# Tuning a minibinder against glycine cleavage system H protein

The surface this binder covers is a patch of beta strands and a connecting loop, where greasy and aromatic side chains lie beside exposed glutamates. It belongs to a bacterial glycine cleavage system H protein, and the binder is a 65-residue miniprotein with three helices.

Target sequence: MTNGALKISQDHVWVQTNGEGAQVGISDFAAEALGTIIYVELPEVGDEVTRGDSFAAVESGKASVELPAPISGHVLKVNEKLEDSPDLINQDTYGKGWIVVLEMKDATELDELMSKPDYDLFVAGAAEG

Starting binder: SERARIMRIKKTLIEVAPGYVAQGRTEEGREILRKRIAGFAEERQKKFFKLWDLLVEHFEEQLRQ

Computed backbone of the complex, before any changes:
């Protein structure tokens, strides 16, 4: 059970707050579209992150994508397990597949993100179009 | 920009790696990559080589299926 509501950006990047900060990863829709993830370019602890700017990159055999930050802050932790097991993102997308933990600069930025149900409708509409 | 160059190189590696793997020419591909990226900082070059090696491993595994 999580401490905060899961929020997801239109760029397919999720945020979930807890007592340690804001966990960030990519959505199940994005992970499925990429296929097996083979490499993650992680930021460094202490890096400043501005909403909309790239904070990480993920690569698969099909594609390479930069991940736009869903909120602004700085990096508290990176998921070092992704160095050896990047496919945790596919296997446990909203759990062990987290990429960074951020210290949020402005928590009101969460209000611009979608709930999971709204996000699911958003991606279903895009797939139909 | 340097960001756009990086993304184009990554896309190219993903596109060409299967062919180099299928033909057994992955070392030749790696040498071409080395020459192409020589102008980047050493840390960035290491990331390109790591991606290449992981792509090669990925597509070699697919061939064994």
């Amino acid at each position: 059970m999580t401490n905060g509501a899961l929020k997801i950006s239109q760029d397919h990047v999720w945020v979930q707050t807890n007592g340690e900060g804001a966990q960030v990863g990519i959505s199940d829709f994005a992970a499925e579209a990429l296929g097996t993830i083979i490499y993650v370019e992680l930021p460094e602890v202490g890096d400043e992150v501005t909403r909309g700017d790239s904070f990480a990159a993920v690569e698969s055999g099909k594609a390479s994508v930069e991940l736009p930050a869903p909120i602004s802050g700085h990096v508290l932790k990176v998921n070092e397990k992704l160095e050896d097991s990047p496919d945790l993102i596919n296997q446990d997308t909203y759990g062990k597949g987290w990429i960074v933990v951020l210290e949020m600069k402005d928590a009101t930025e969460l209000d611009e993100l979608m709930s999971k149900p709204d996000y699911d409708l958003f991606v279903a509409g895009a797939a139909e179009g | 920009s340097e960001r756009a160059r990086i993304m184009r190189i990554k896309k190219t590696l993903i596109e060409v790696a299967p062919g180099y793997v299928a033909q057994g020419r992955t070392e030749e591909g790696r040498e071409i990559l080395r020459k192409r990226i020589a102008g980047f900082a050493e840390e960035r070059q290491k990331k390109f080589f790591k991606l290449w090696d992981l792509l090669v491993e990925h597509f070699e595994e697919q061939l064994r299926q």

Nothing here is measured: the structures are computed, and the effect of each mutation is inferred from how favorable the predicted interface looks.

At the start, the binder's first helix runs past the target's Glu59, the stretch from Lys62 to Ser64, and Glu66. Its third helix covers the target's Ile38 and Tyr39, reaching Glu41 at one end and Gly61 at the other. Each candidate is built from the best design so far, the working design, and compared with it.

1. For the K47W + L54T variant, predicted affinity for the target falls sharply. The binder's Lys47 only grazes the target's Tyr39 and Glu41, while its Leu54 rests against Ile38 and Tyr39. Threonine is shorter, more polar and less at home in a helix, and tryptophan adds considerable bulk. Either could be responsible, and the candidate has no reliable docked structure to inspect. The starting binder remains the working design.

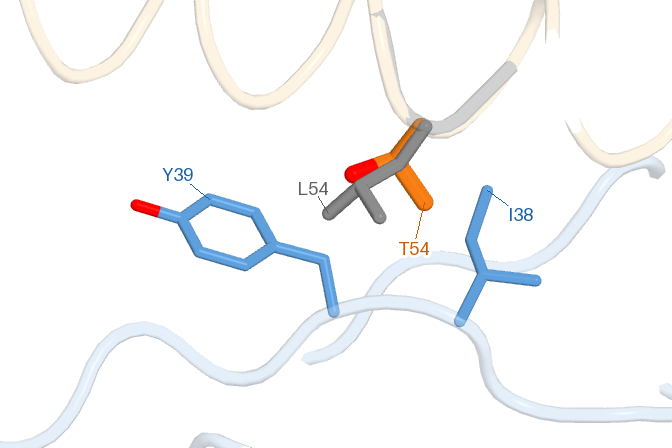
L54T near the target's Ile38 and Tyr39, overlaid on the earlier pose, with the old side chain gray, the new one orange and target residues blue. Here and below, any dashes link polar atoms that lie close in one sampled model; some don't hold up in repeat predictions, and the text doesn't count them.

2. In the K10V + R44I variant, the modelled interaction is greatly weakened. The binder's Lys10 forms salt bridges with the target's Glu41 and Glu59 and also lies against Ser64, while its Arg44 pairs with Glu41. Valine and isoleucine cannot make such pairs, so these glutamates probably lose their partners. No dependable pose emerges, the two effects cannot be separated, and both mutations are dropped.

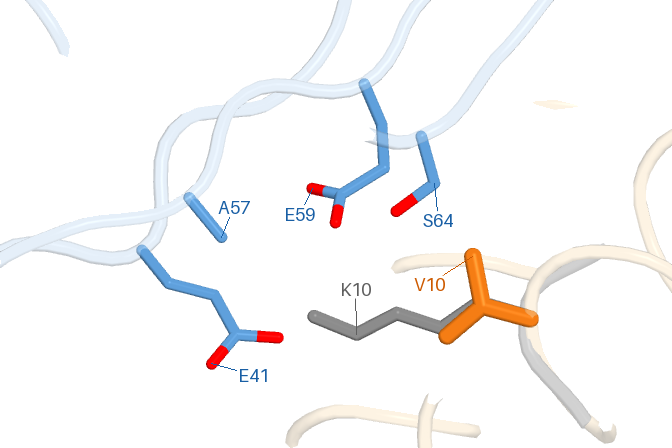
K10V overlaid on the earlier pose, with the target's Glu41, Ala57, Glu59 and Ser64.

3. The K10R + L51F variant's computed affinity decreases steeply. Arginine keeps the charge of the binder's Lys10 but has a broader tip to fit between the target's Glu41 and Glu59. Phenylalanine likewise enlarges the binder's Leu51, which sits against the target's Tyr39 and Glu59. Crowding at either site is plausible, though the candidate's placement is too uncertain to check. Neither mutation is kept.

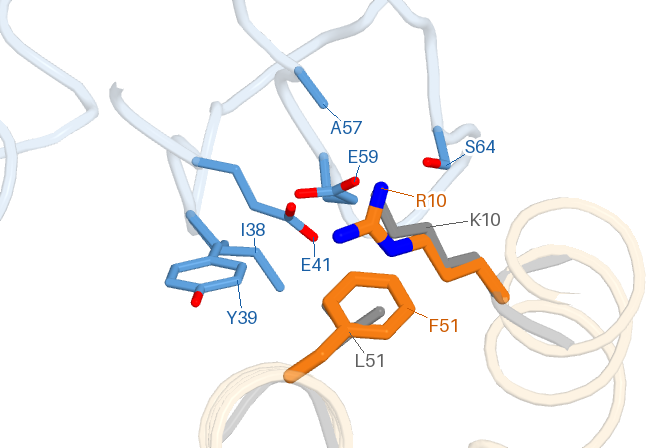
K10R and L51F overlaid on the earlier pose, among the target's Ile38, Tyr39, Glu41, Ala57, Glu59 and Ser64.

4. The R3F + E43H variant is predicted to lose much of its affinity. The binder's Arg3 lies against the target's Glu66 and forms a salt bridge with it, whereas its Glu43 has no lasting target contact. An aromatic ring may be a poor neighbor for that carboxylate, but with two mutations and no trustworthy pose, the cause stays open. The working design is unchanged.

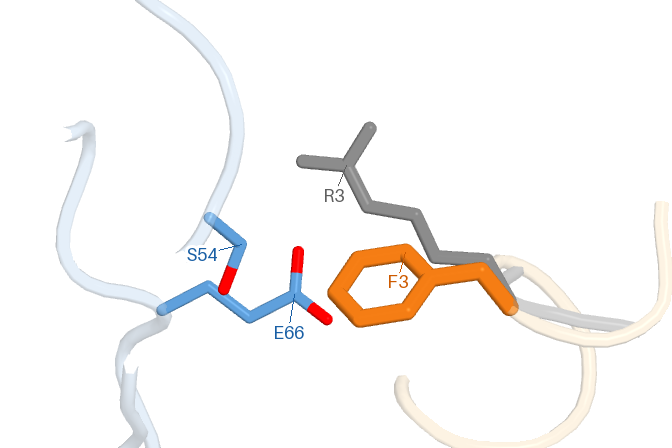
R3F overlaid on the earlier pose, near the target's Ser54 and Glu66.

5. R3K makes predicted binding about the same. Lysine retains the positive charge but no longer holds a steady contact with the target's Glu66. That salt bridge therefore seems dispensable, and its loss alone is unlikely to explain the previous candidate. Arg3 stays in the binder.

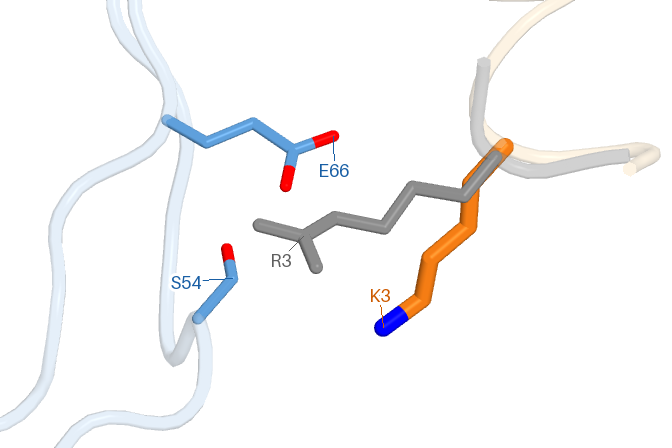
R3K with the target's Ser54 and Glu66.

6. For the T12I + L51F variant, modelled affinity drops a long way. Binder position 12 has no steady target contact as either threonine or isoleucine. The binder's Phe51 keeps the leucine's contacts with the target's Tyr39 and Glu59 and also reaches Ile38, so touching more of the target is no guarantee of improvement. The ring may fit awkwardly, although T12I could also affect the binder's fold. Both are discarded.

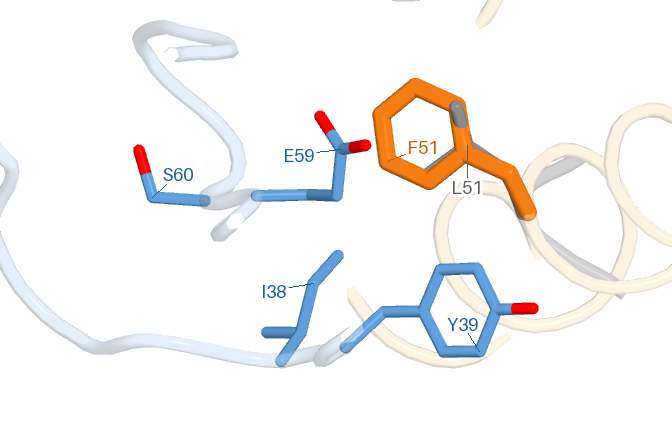
L51F beside the target's Ile38, Tyr39, Glu59 and Ser60.

7. In the L51F + L54Q variant, the computed interaction is much weaker. These binder leucines sit about a helical turn apart and both touch the target's Tyr39, with Leu54 also covering Ile38. One gains bulk and the other a polar amide, and either change could upset this greasy contact. The candidate does not settle into a convincing pose, and both leucines stay.

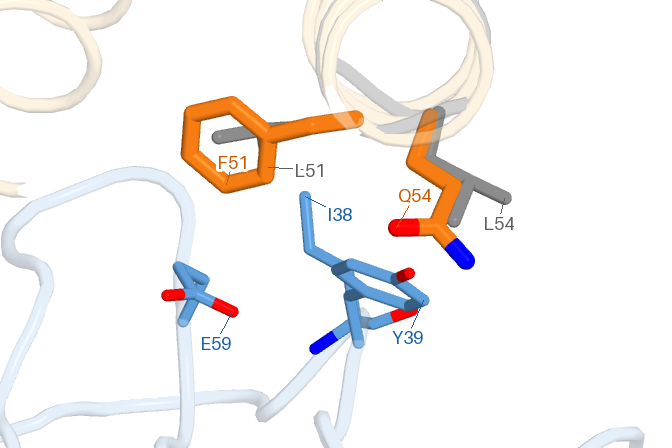
L51F and L54Q overlaid on the earlier pose, with the target's Ile38, Tyr39 and Glu59.

8. The E43K variant's predicted affinity increases. The binder's Glu43, on the third helix, has no steady target contact, but Lys43 forms a salt bridge with the target's Glu44. Replacing a negative charge with a positive one near an acidic surface probably removes repulsion as well as adding attraction. This candidate becomes the working design.

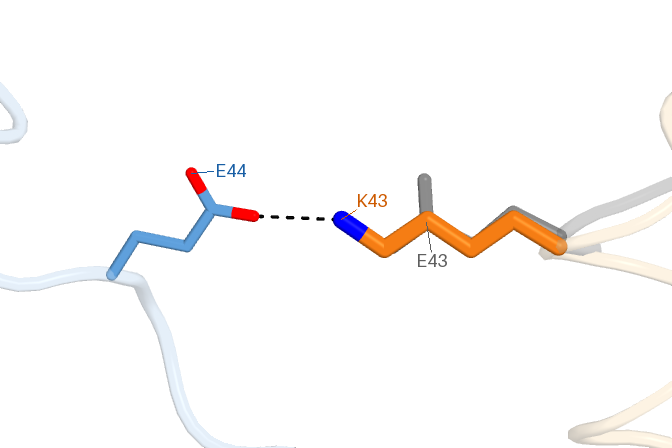
E43K and the target's Glu44.

9. The M7L variant keeps roughly the same modelled affinity. The binder's Met7 lies against the target's Ser64 and Glu66, while the shorter leucine only brushes Ser64. Giving up that packing costs little, which suggests a forgiving position. The working design retains methionine.

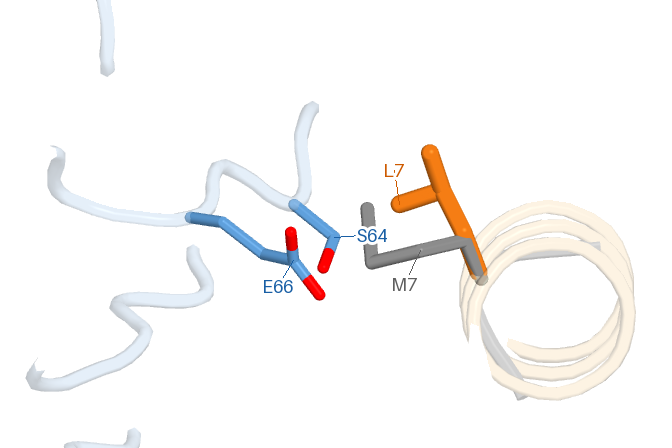
M7L near the target's Ser64 and Glu66.

10. M7L + R36E makes predicted binding stronger. Here the binder's Leu7 rests against the target's Glu66 without methionine's contact to Ser64. Binder position 36, on the second helix, has no steady target contact before or after. Since M7L alone was neutral, the gain seems to come from R36E or from the combination, but the contacts do not explain it. Both mutations enter the working design.

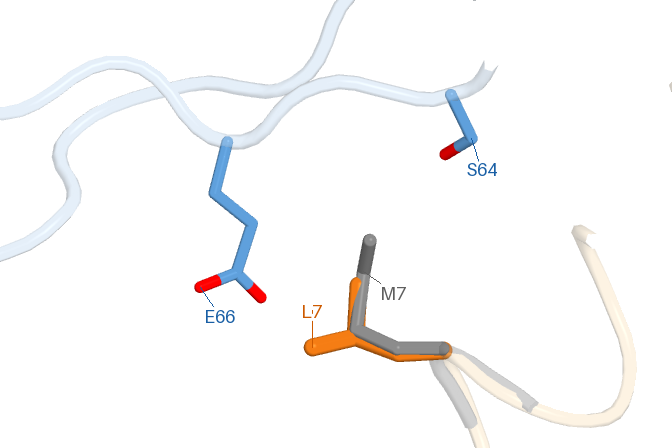
M7L with the target's Ser64 and Glu66.

11. For the G29R + Q62E variant, computed affinity rises. Neither binder position, 29 on the second helix or 62 on the third, makes a lasting target contact in either form. Arginine favors a helix more than glycine does, so a steadier fold is one possibility, but neither mutation is tested alone. Both are carried forward.

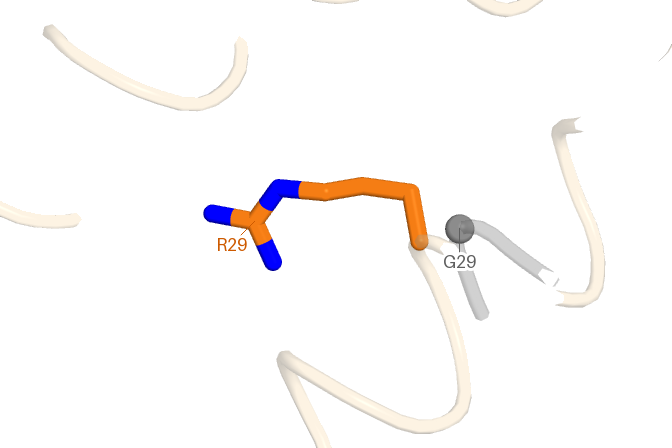
G29R, with no target residue close enough to be drawn.

12. In the L7K variant, the predicted interaction is essentially preserved. The binder's Lys7 lies against the target's Glu66, as leucine does, and adds a salt bridge to it. Exposed charge pairs compete with water and often yield little, which may be the case here. Leu7 stays.

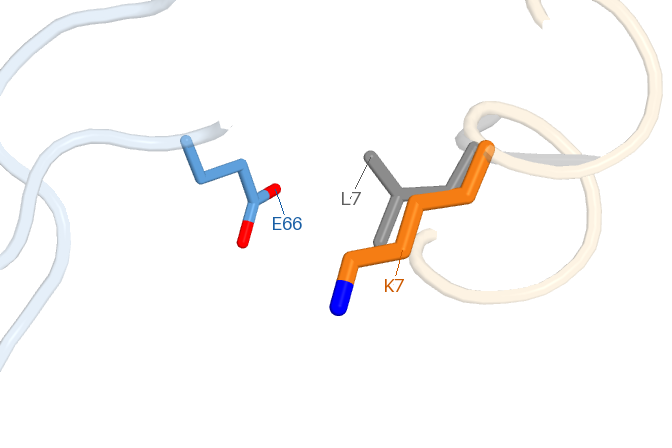
L7K and the target's Glu66.

13. The I14F variant's modelled affinity decreases sharply. The binder's Ile14 nestles against the target's Lys62, Ala63 and Ser64, where the loop joins a strand. Phenylalanine is also hydrophobic, but its long, flat ring probably cannot sit in the same space. The candidate has no reliable pose, and with only one mutation the loss belongs to this position. Ile14 is retained.

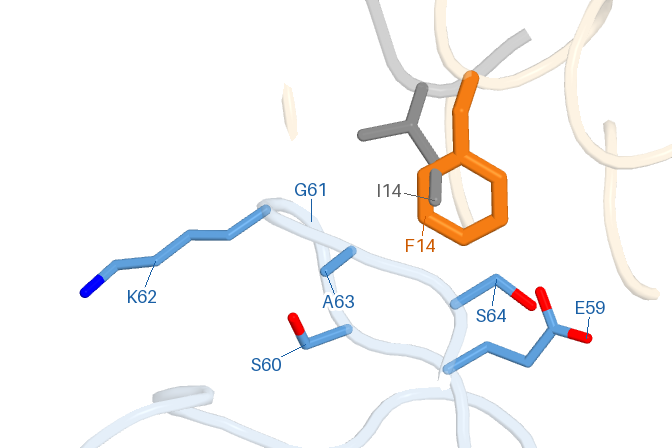
I14F beside the target's stretch from Glu59 to Ser64.

14. The L7M + H58Y variant roughly keeps its predicted affinity. The binder's Met7 regains contact with the target's Ser64 alongside Glu66. Its Tyr58 touches the target's Ile38, as histidine does, and extends to Thr36 and Gly61. There appears to be room for a larger ring here, but the wider contact brings no net benefit. Neither mutation is adopted.

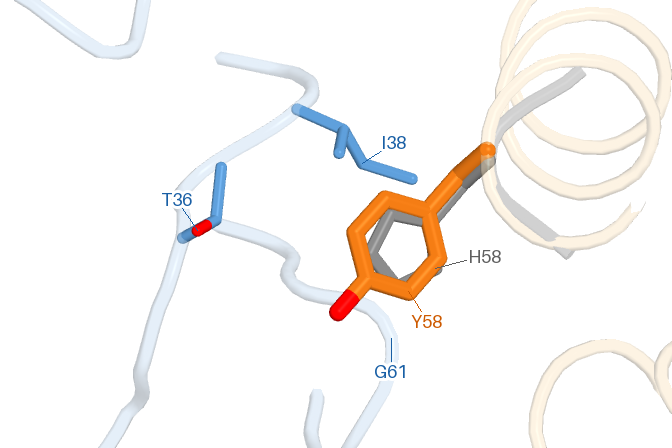
H58Y with the target's Thr36, Ile38 and Gly61.

15. R44L + K50R makes computed binding far weaker. Leucine cannot reproduce the salt bridge from the binder's Arg44 to the target's Glu41, and arginine reshapes the binder's Lys50, which lies along the target's Tyr39. No credible pose emerges. As in candidate 2, a hydrophobic residue at 44 accompanies a large loss, which suggests that the charge matters without isolating it. Both mutations are dropped.

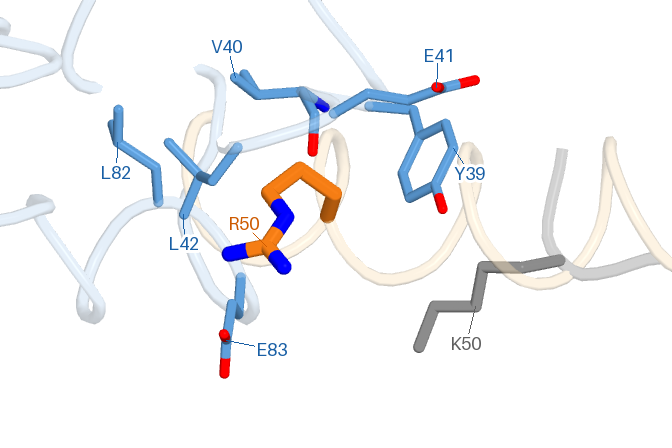
K50R overlaid on the earlier pose, near the target's Tyr39, Val40, Glu41, Leu42, Leu82 and Glu83.

16. For the L51F variant, predicted affinity falls steeply. The binder's Phe51 again adds the target's Ile38 to the leucine's contacts with Tyr39 and Glu59, so the likely trouble is poor fit. This mutation is enough on its own for a large loss. It may account for candidates 3, 6 and 7, leaving their other mutations unresolved. Leu51 stays.

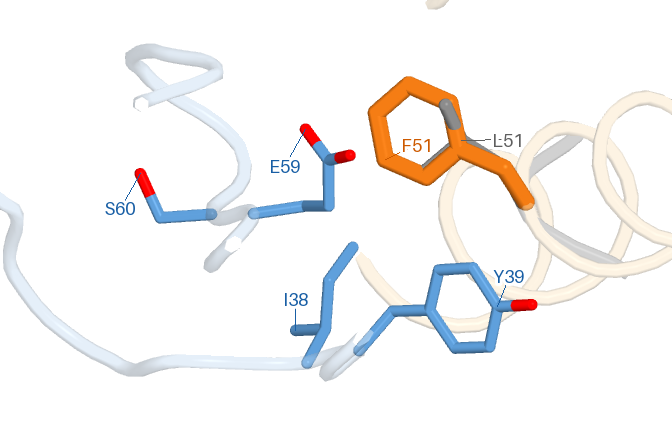
L51F against the target's Ile38, Tyr39, Glu59 and Ser60.

The best design overall is candidate 11, which carries M7L + G29R + R36E + E43K + Q62E. Its interface is modelled with confidence, and its predicted binding is far better than the starting binder's. The central contacts are unchanged, and the binder's Lys47 now rests against the target's Glu41. The salt bridge from Lys43 in candidate 8 is not among the steady contacts of this final model.

Final binder: SERARILRIKKTLIEVAPGYVAQGRTEERREILRKEIAGFAEKRQKKFFKLWDLLVEHFEEELRQ

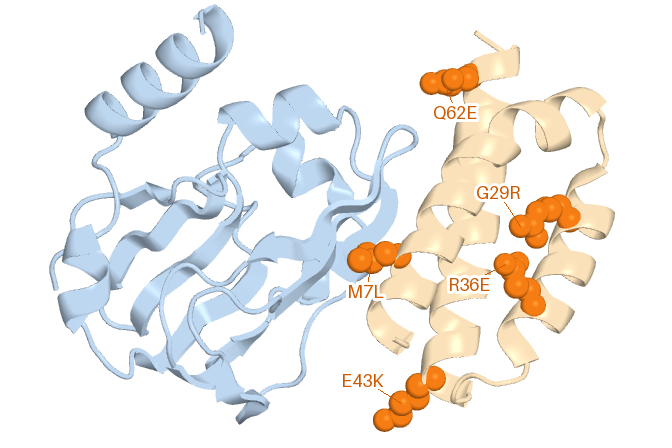
The final complex, with the target pale blue, the binder pale orange and the side chains that differ from the start as orange spheres.

For this target, the predictions favor compact hydrophobic side chains at the center of the interface. The clearest cases are the binder's Ile14, against the target's Lys62 to Ser64, and its Leu51, against Tyr39 and Glu59; phenylalanine is one to avoid at both. Polar replacements for the binder's Leu54 also look risky, though they appear only alongside other mutations. The binder's Lys50, Leu55, His58 and Phe59 complete the cover over the target's Tyr39, Ile38 and Gly61, and position 58 seems to accept tyrosine.

Around that center, the predictions favor positive charge facing the target's glutamates: the binder's Lys10 for Glu41 and Glu59, its Arg44 for Glu41, and lysine over glutamate at 43. Hydrophobic swaps at 10 and 44 are best avoided, again on evidence from paired mutations. The edge near the target's Glu66 is more relaxed, accepting arginine or lysine at binder position 3 and methionine, leucine or lysine at 7. Overall, the modelled gains come from keeping the center intact and adjusting the residues around and away from it.